# Side-chain replacements in a minibinder against BolA

The target was the BolA protein from the Candida/Lodderomyces clade.

Target sequence: MFRRCIKSMSTSVSTKGPIETSIANKLTTNFKPTFLEVRNDSHKHAGHHGLRGATNTTESHFFVKMQSEAFNGLNLPSRHRLVYGALDDEFKNHGLHALQMKLKGTNETMN

Starting minibinder: MKTEEELMEEIEEQFFELFPPEELKFFGEYVRSEEGVYAILRSLLEEMGLADRFEDPEEALDRKLEEIWEEIQERKAQ

A model of the two together, with the target as the first chain:
């Protein structure tokens, strides 16, 4: 009865970490986006100073591309500040090191 | 037509509007590493549509990062 197929079928590939899941959930809840992409970029930064300093190469660097009515009429600093507020816990307590963002209102093109 | 230096000054202005130097003790968690600051500068450059206005955007960002990171460290030491 060593059928580990169920385990390897469901959990061995593309497992998202708790930080990525929390980011996606919080951005969806707070911004109701018409477009949301959350990408874990931690592996792309393994050659930087952070590689030697931590074991969080899977949880530390993210890219977020998001379109939301919440950004309409806001300048870039204001948009960024809203996202930092939504993800405050991830920055302060969960090892979110770097967040690259592309934030657009619904009246703008999402290139 | 603005120069690369003028465009980078605009990016820097947006950065310090987001993280005013006088308030860094309250926002330090968001700018606690060079990589974090780079990500912010890169985000601003891309969001402002300026990537094609630089001959080497990554070199320009790296040079500005050195200046901003030194400023942040000086303000934290106060």
């Amino acid at each position: 009865m060593f059928r580990r197929c169920i385990k390897s079928m469901s959990t061995s590939v593309s497992t998202k970490g708790p930080i990525e899941t929390s980011i996606a959930n919080k951005l969806t809840t707070n911004f109701k986006p018409t477009f949301l992409e959350v990408r874990n970029d931690s592996h792309k930064h393994a050659g930087h100073h952070g590689l030697r300093g931590a074991t969080n190469t899977t949880e530390s660097h993210f890219f977020v591309k998001m379109q939301s009515e919440a950004f309409n009429g806001l300048n870039l600093p204001s948009r960024h500040r809203l996202v930092y507020g939504a993800l405050d816990d991830e920055f302060k307590n969960h090892g979110l090191h770097a967040l690259q963002m592309k934030l657009k209102g619904t009246n703008e093109t999402m290139n | 037509m603005k120069t690369e230096e003028e465009l980078m000054e605009e990016i820097e202005e947006q950065f310090f509007e987001l993280f005013p130097p006088e308030e860094l003790k309250f926002f330090g968690e968001y700018v606690r590493s060079e990589e974090g600051v780079y990500a912010i500068l890169r985000s601003l450059l891309e969001e402002m549509g300026l990537a094609d206005r630089f001959e080497d955007p990554e070199e320009a960002l790296d040079r500005k990062l050195e200046e901003i990171w030194e400023e942040i460290q000086e303000r934290k030491a106060q």

All structures and binding effects described here came from computation rather than measurement.

## A39→D and L44→F

The predicted affinity conferred by binder replacements A39→D and L44→F exceeded that of the starting design. In helix 3, D39 stayed against target Q100 but left A98, while F44 kept leucine's contacts with target L76 and H80 and added P77. The larger ring may have filled this patch better, though neither replacement was tested alone. This candidate became the parent sequence.

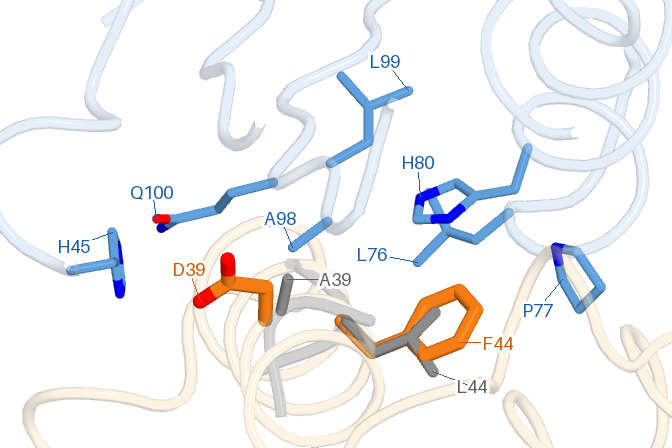
A39→D and L44→F near target L76, P77, H80 and Q100, with old side chains gray, new ones orange and target residues blue. The close-ups each come from a single predicted structure, whose polar contacts are dashed; only those that persist from model to model count as bonds in the text.

## L18→V and Y30→M

The computed binding call for L18→V with Y30→M was a large loss against the parent sequence. In helix 1, the shorter V18 stopped packing against target H80 and R81. In helix 2, M30 still met target Y84 and F91 but lacked tyrosine's hydrogen bond to D88. Neither replacement was kept.

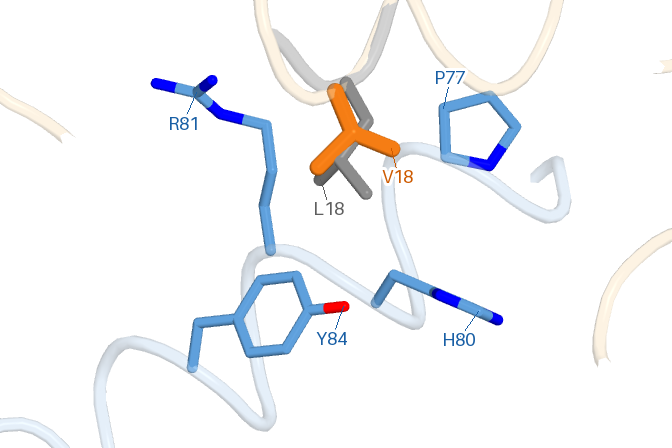
L18→V with target P77, H80, R81 and Y84.

## F19→Y and I40→L

F19→Y with I40→L seemed to diminish predicted affinity sharply. Loop residue 19 left target Y84 for P77 and hydrogen-bonded to H80, while binder Q14 and E17 lost their contacts. The new hydroxyl may have favored an arrangement that dislodged helix 1. L40, in helix 3, only grazed the target.

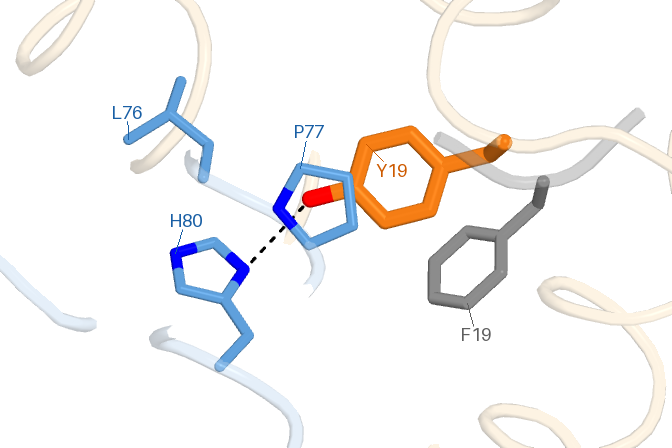
F19→Y near target L76, P77 and H80, with the old binder laid onto the new pose.

## I40→S and F44→L

The modelled affinity conferred by I40→S and F44→L trailed far behind that of the parent sequence. No reliable binding arrangement emerged, so contacts could not explain the result. Removing the ring and introducing a small polar residue one turn away plausibly weakened the hydrophobic face of helix 3.

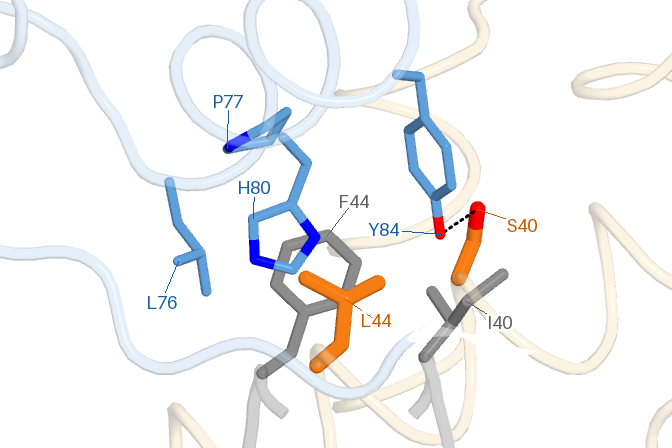
F44→L and I40→S with target L76, P77, H80 and Y84.

## F19→V and Y30→I

The predicted binding call for F19→V with Y30→I was a loss. V19 made no lasting target contact, and I30 retained target Y84 but lost F91 and D88. These short, branched side chains probably lacked the reach of the rings they replaced.

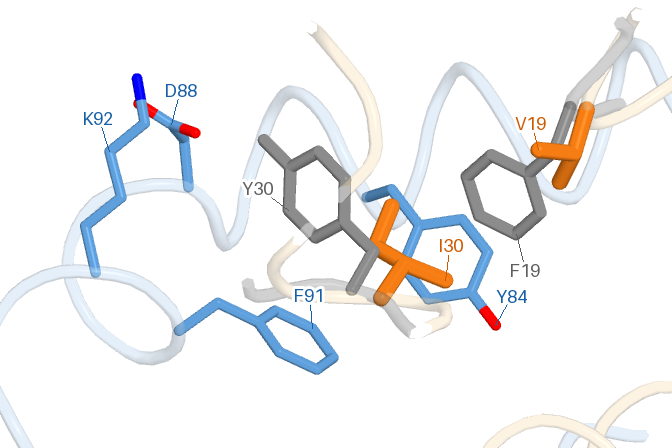
Y30→I and F19→V with target Y84, D88, F91 and K92.

## G36→A and E46→D

G36→A with E46→D seemed to enhance predicted affinity. Glycine had only brushed target H97 and A98, whereas alanine's methyl group settled against A98. Alanine also favors helices and may have steadied helix 3. D46 faintly touched target Q100 and K102, where glutamate had made no lasting contact. Their contributions could not be separated, and both entered the parent sequence.

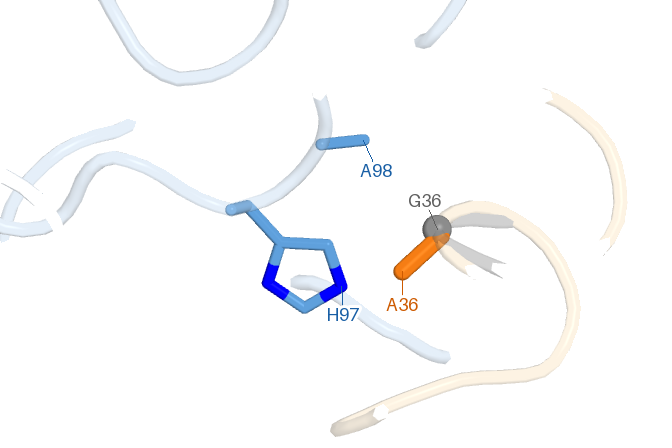
G36→A beside target H97 and A98.

## L18→Y and F44→Y

The computed affinity conferred by L18→Y and F44→Y fell far below that of the updated parent sequence. Y18 kept leucine's partners, but Y44 lost target P77, and binder F19 came off target Y84. Two bulkier, more polar side chains may have crowded the patch they shared.

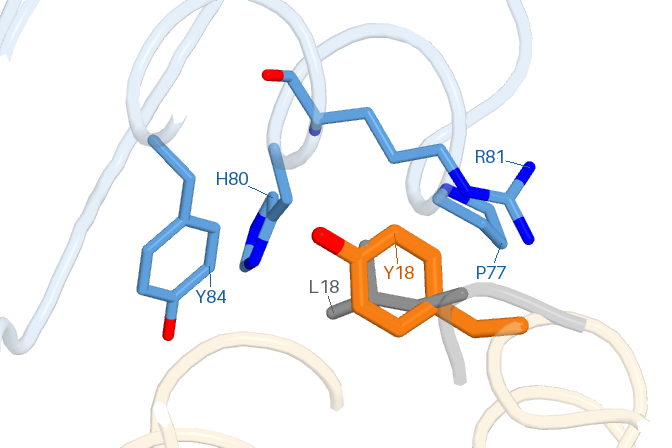
L18→Y with target P77, H80, R81 and Y84.

## E29→L and A36→I

The modelled binding call for E29→L with A36→I was a large loss. L29, in helix 2, added target F91 to its K92 contact, while I36 moved from target A98 to H97. In the adjoining loop, binder R32 lost its hydrogen bond to the target F91 backbone, and binder S33 left target H97. Isoleucine may have been too bulky here.

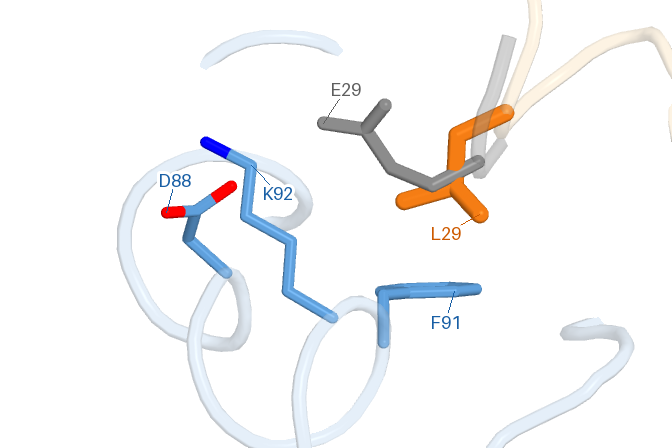
E29→L with target D88, F91 and K92.

## F19→S and E23→M

F19→S with E23→M seemed to diminish computed affinity greatly. S19 lost target Y84, and M23, in helix 2, gave up glutamate's marginal contact with target R81. Binder L18 also separated from target H80 and Y84, suggesting that the disturbance spread to neighboring packing.

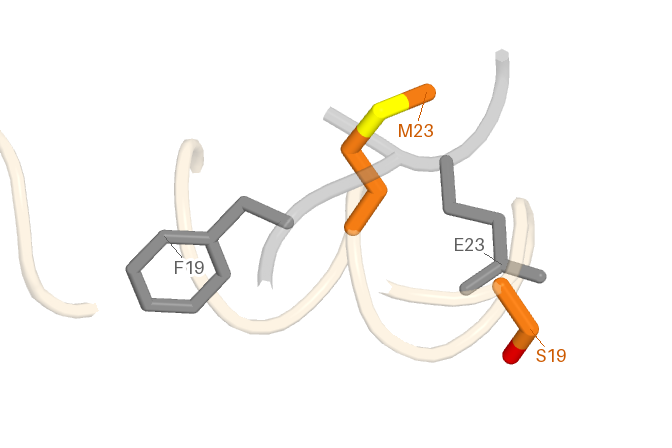
F19→S and E23→M, with the old binder laid onto the new pose.

## Q14→N and E47→R

The predicted affinity conferred by Q14→N and E47→R trailed that of the parent sequence by a wide margin. N14 still rested on target P77. In helix 3, R47 lost glutamate's hydrogen bonds to target H80 and the L103 backbone. It formed a salt bridge with target E108 but also approached the positively charged R79, probably a poor exchange.

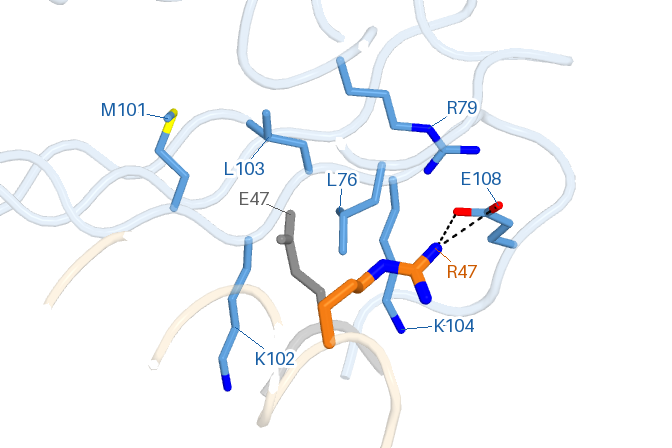
E47→R with target L76, R79, L103 and E108.

## E29→D and Y30→F

The computed binding call for E29→D with Y30→F was essentially no change. The shorter D29 loosened its contact with target K92. F30 lost the hydrogen bond to target D88 but packed against Y84, D88 and F91, suggesting that the ring mattered more than its hydroxyl. The parent sequence was retained.

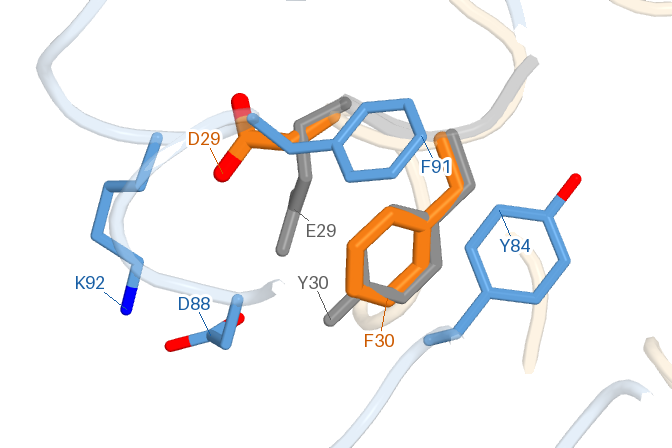
Y30→F and E29→D with target Y84, D88, F91 and K92.

## R32→I and E47→Q

R32→I with E47→Q seemed to diminish modelled affinity severely. I32 could not reproduce arginine's hydrogen bond to the target F91 backbone. The neutral Q47 kept the bond to the target L103 backbone but lost H80. Either missing polar interaction could have contributed.

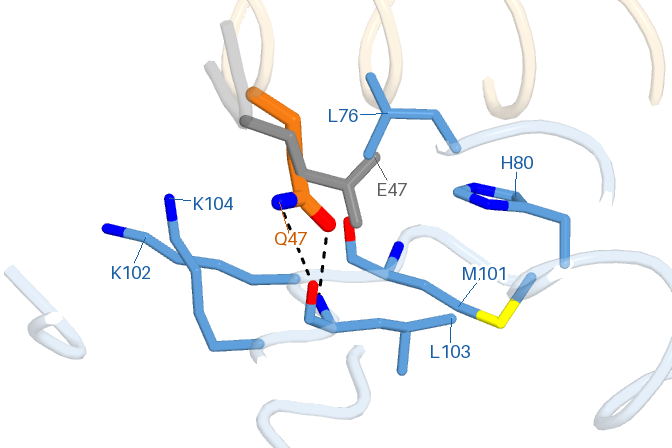
E47→Q with target L76, H80, K102 and L103.

## F19→S and D39→R

The predicted affinity conferred by F19→S and D39→R roughly equalled that of the parent sequence. S19 again lost target Y84, while R39 added packing against target A98 and a hydrogen bond to Q100. Binder F26 also reached target R81 and Y84. These gains may have offset the missing ring, but the candidate was not carried forward.

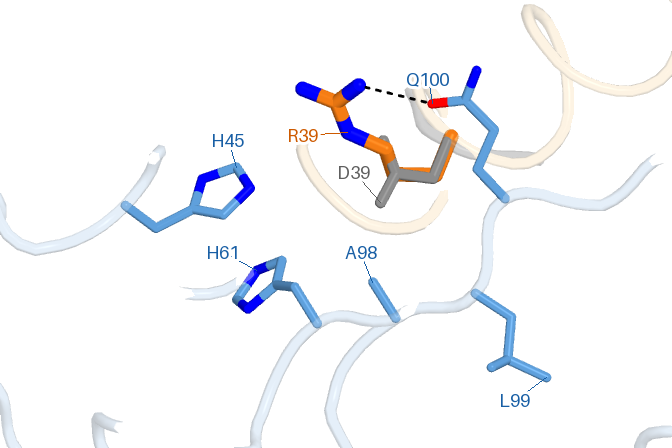
D39→R with target H45, H61, A98 and Q100.

## Q14→M and F19→M

The modelled binding call for Q14→M with F19→M was a loss. M14 reached target L76 as well as P77, but M19 left target Y84 and only skimmed R81. Binder A36 also lost target A98. The added hydrophobic contact apparently did not make up for these losses.

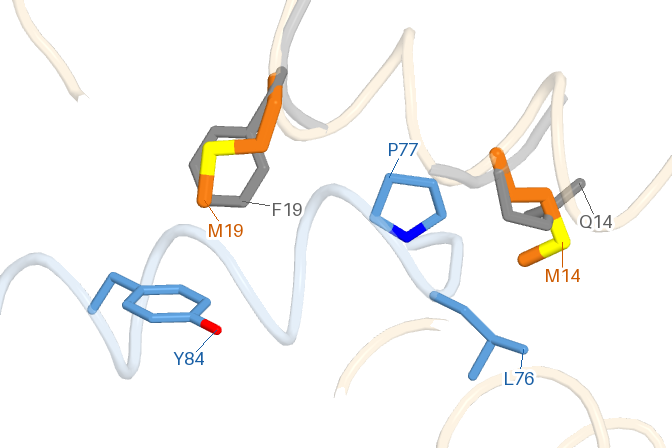
Q14→M and F19→M with target L76, P77 and Y84.

## F19→M and Y30→Q

F19→M with Y30→Q seemed to diminish predicted affinity. Q30 preserved tyrosine's partners and added a hydrogen bond to the target Y84 backbone, while M19 had no stable target contact. Flexible chains may have covered this surface less well than two rigid rings.

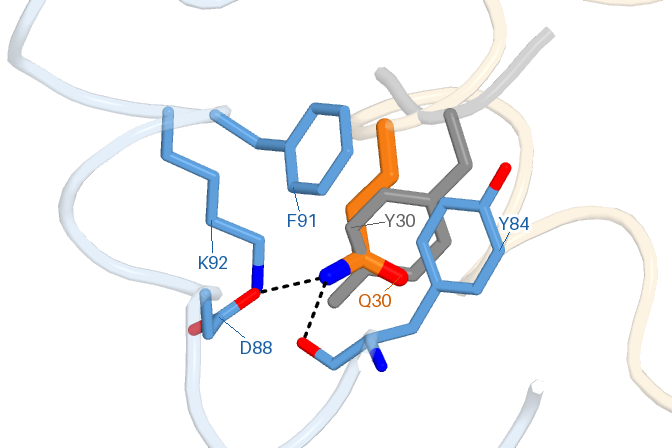
Y30→Q with target Y84, D88, F91 and K92.

## Q14→I and L18→M

The computed affinity conferred by Q14→I and L18→M about matched that of the parent sequence, which was kept. I14 stayed on target P77, and M18 retained target P77, H80, R81 and Y84, although binder F19 lost target Y84. Methionine appeared long and pliable enough to stand in for leucine.

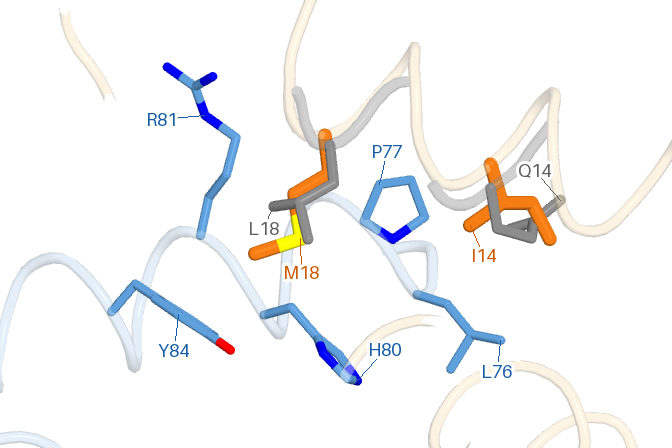
L18→M and Q14→I with target P77, H80, R81 and Y84.

## L18→A and F19→Y

The predicted binding call for L18→A with F19→Y was a large loss. The small A18 kept only target P77, and Y19 again traded target Y84 for P77 and a hydrogen bond to H80. The binder shifted, and its Q14 and E17 lost their contacts.

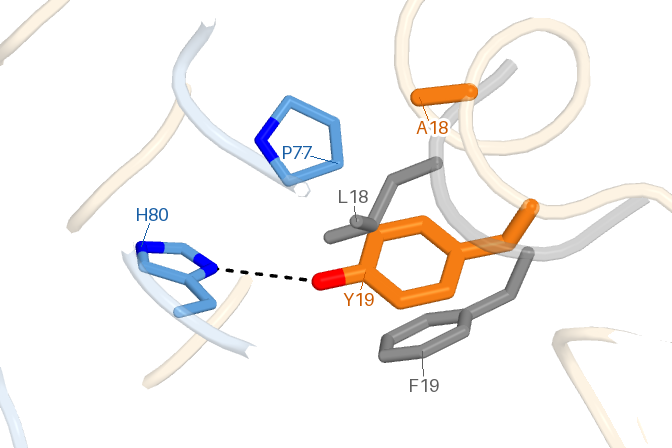
L18→A and F19→Y near target P77 and H80, with the old binder laid onto the new pose.

## F19→Y and E29→Q

F19→Y with E29→Q seemed to diminish modelled affinity steeply. Q29 added a hydrogen bond to target K92, but Y19 bonded to target H80 and the binder shifted, releasing its Q14 and E17. Similar contact changes alongside three different companion replacements implicated tyrosine, though it was never tested alone.

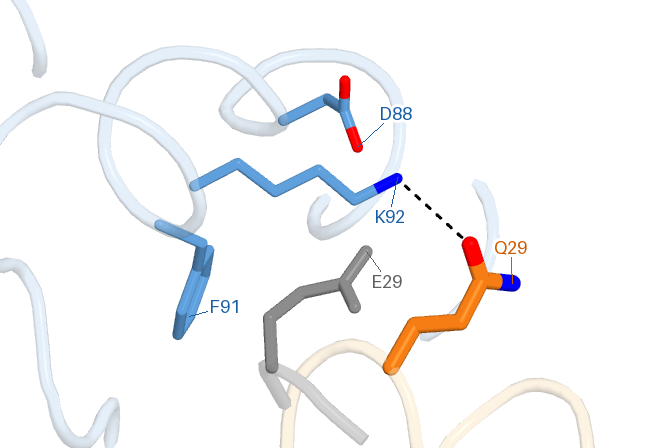
E29→Q with target D88, F91 and K92.

## E29→K and D39→A

The predicted affinity conferred by E29→K and D39→A was about level with that of the parent sequence. With its charge reversed, residue 29 left target K92 for a salt bridge with D88. A39 still met target Q100, suggesting that aspartate was dispensable there. Neither replacement was adopted.

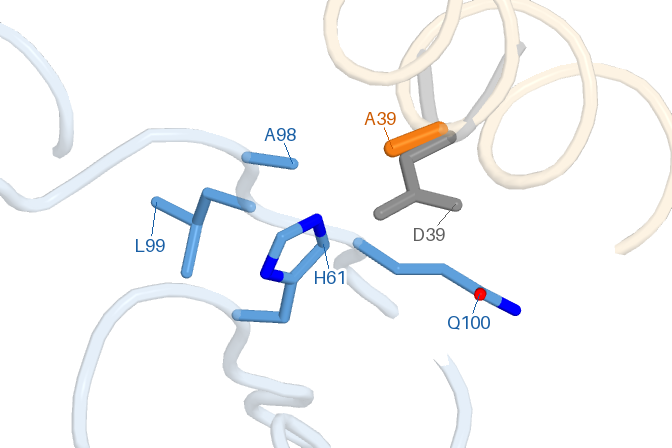
D39→A with target H61, A98, L99 and Q100.

## The resulting design and what BolA favored

The best design carried G36→A, A39→D, L44→F and E46→D, and its predicted binding was far better than that of the start.

Final sequence: MKTEEELMEEIEEQFFELFPPEELKFFGEYVRSEEAVYDILRSFLDEMGLADRFEDPEEALDRKLEEIWEEIQERKAQ

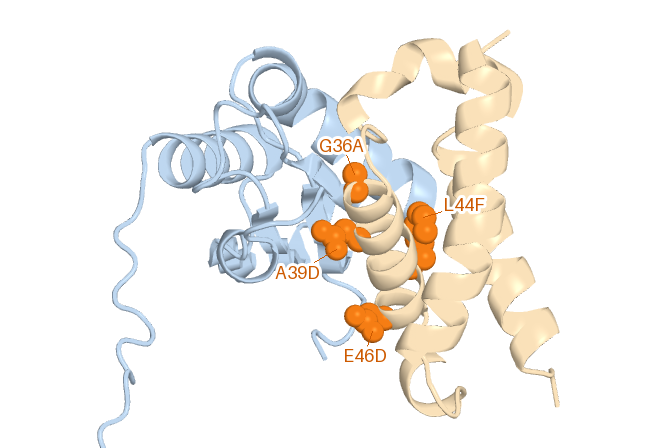
The final complex, with the target pale blue, the binder pale orange and side chains that differ from the start as orange spheres.

The predictions favored hydrophobic coverage of the helical target surface from L76 to F91. On the binder, this meant leucine or methionine at 18, phenylalanine at 19 and 44, and an aromatic ring at 30. Candidates lacking F19 fared worse, except when serine there was paired with D39→R.

Along the target strand from A98 to L103, the favored binder had a small alanine at 36, serine at 43 bonding to the target M101 backbone, and glutamate at 47 bridging target H80 and the L103 backbone. Binder R32 supplied another backbone hydrogen bond, to target F91. Binder positions 14, 29 and 39 accepted more varied chemistry.

The predictions disfavored candidates with tyrosine at 19, short side chains or tyrosine at 18, isoleucine at 36, or replacements of binder R32, I40, F44 or E47. Because replacements always came in pairs, these preferences remained inferences. New hydrogen bonds and salt bridges generally brought no predicted benefit when established packing was lost.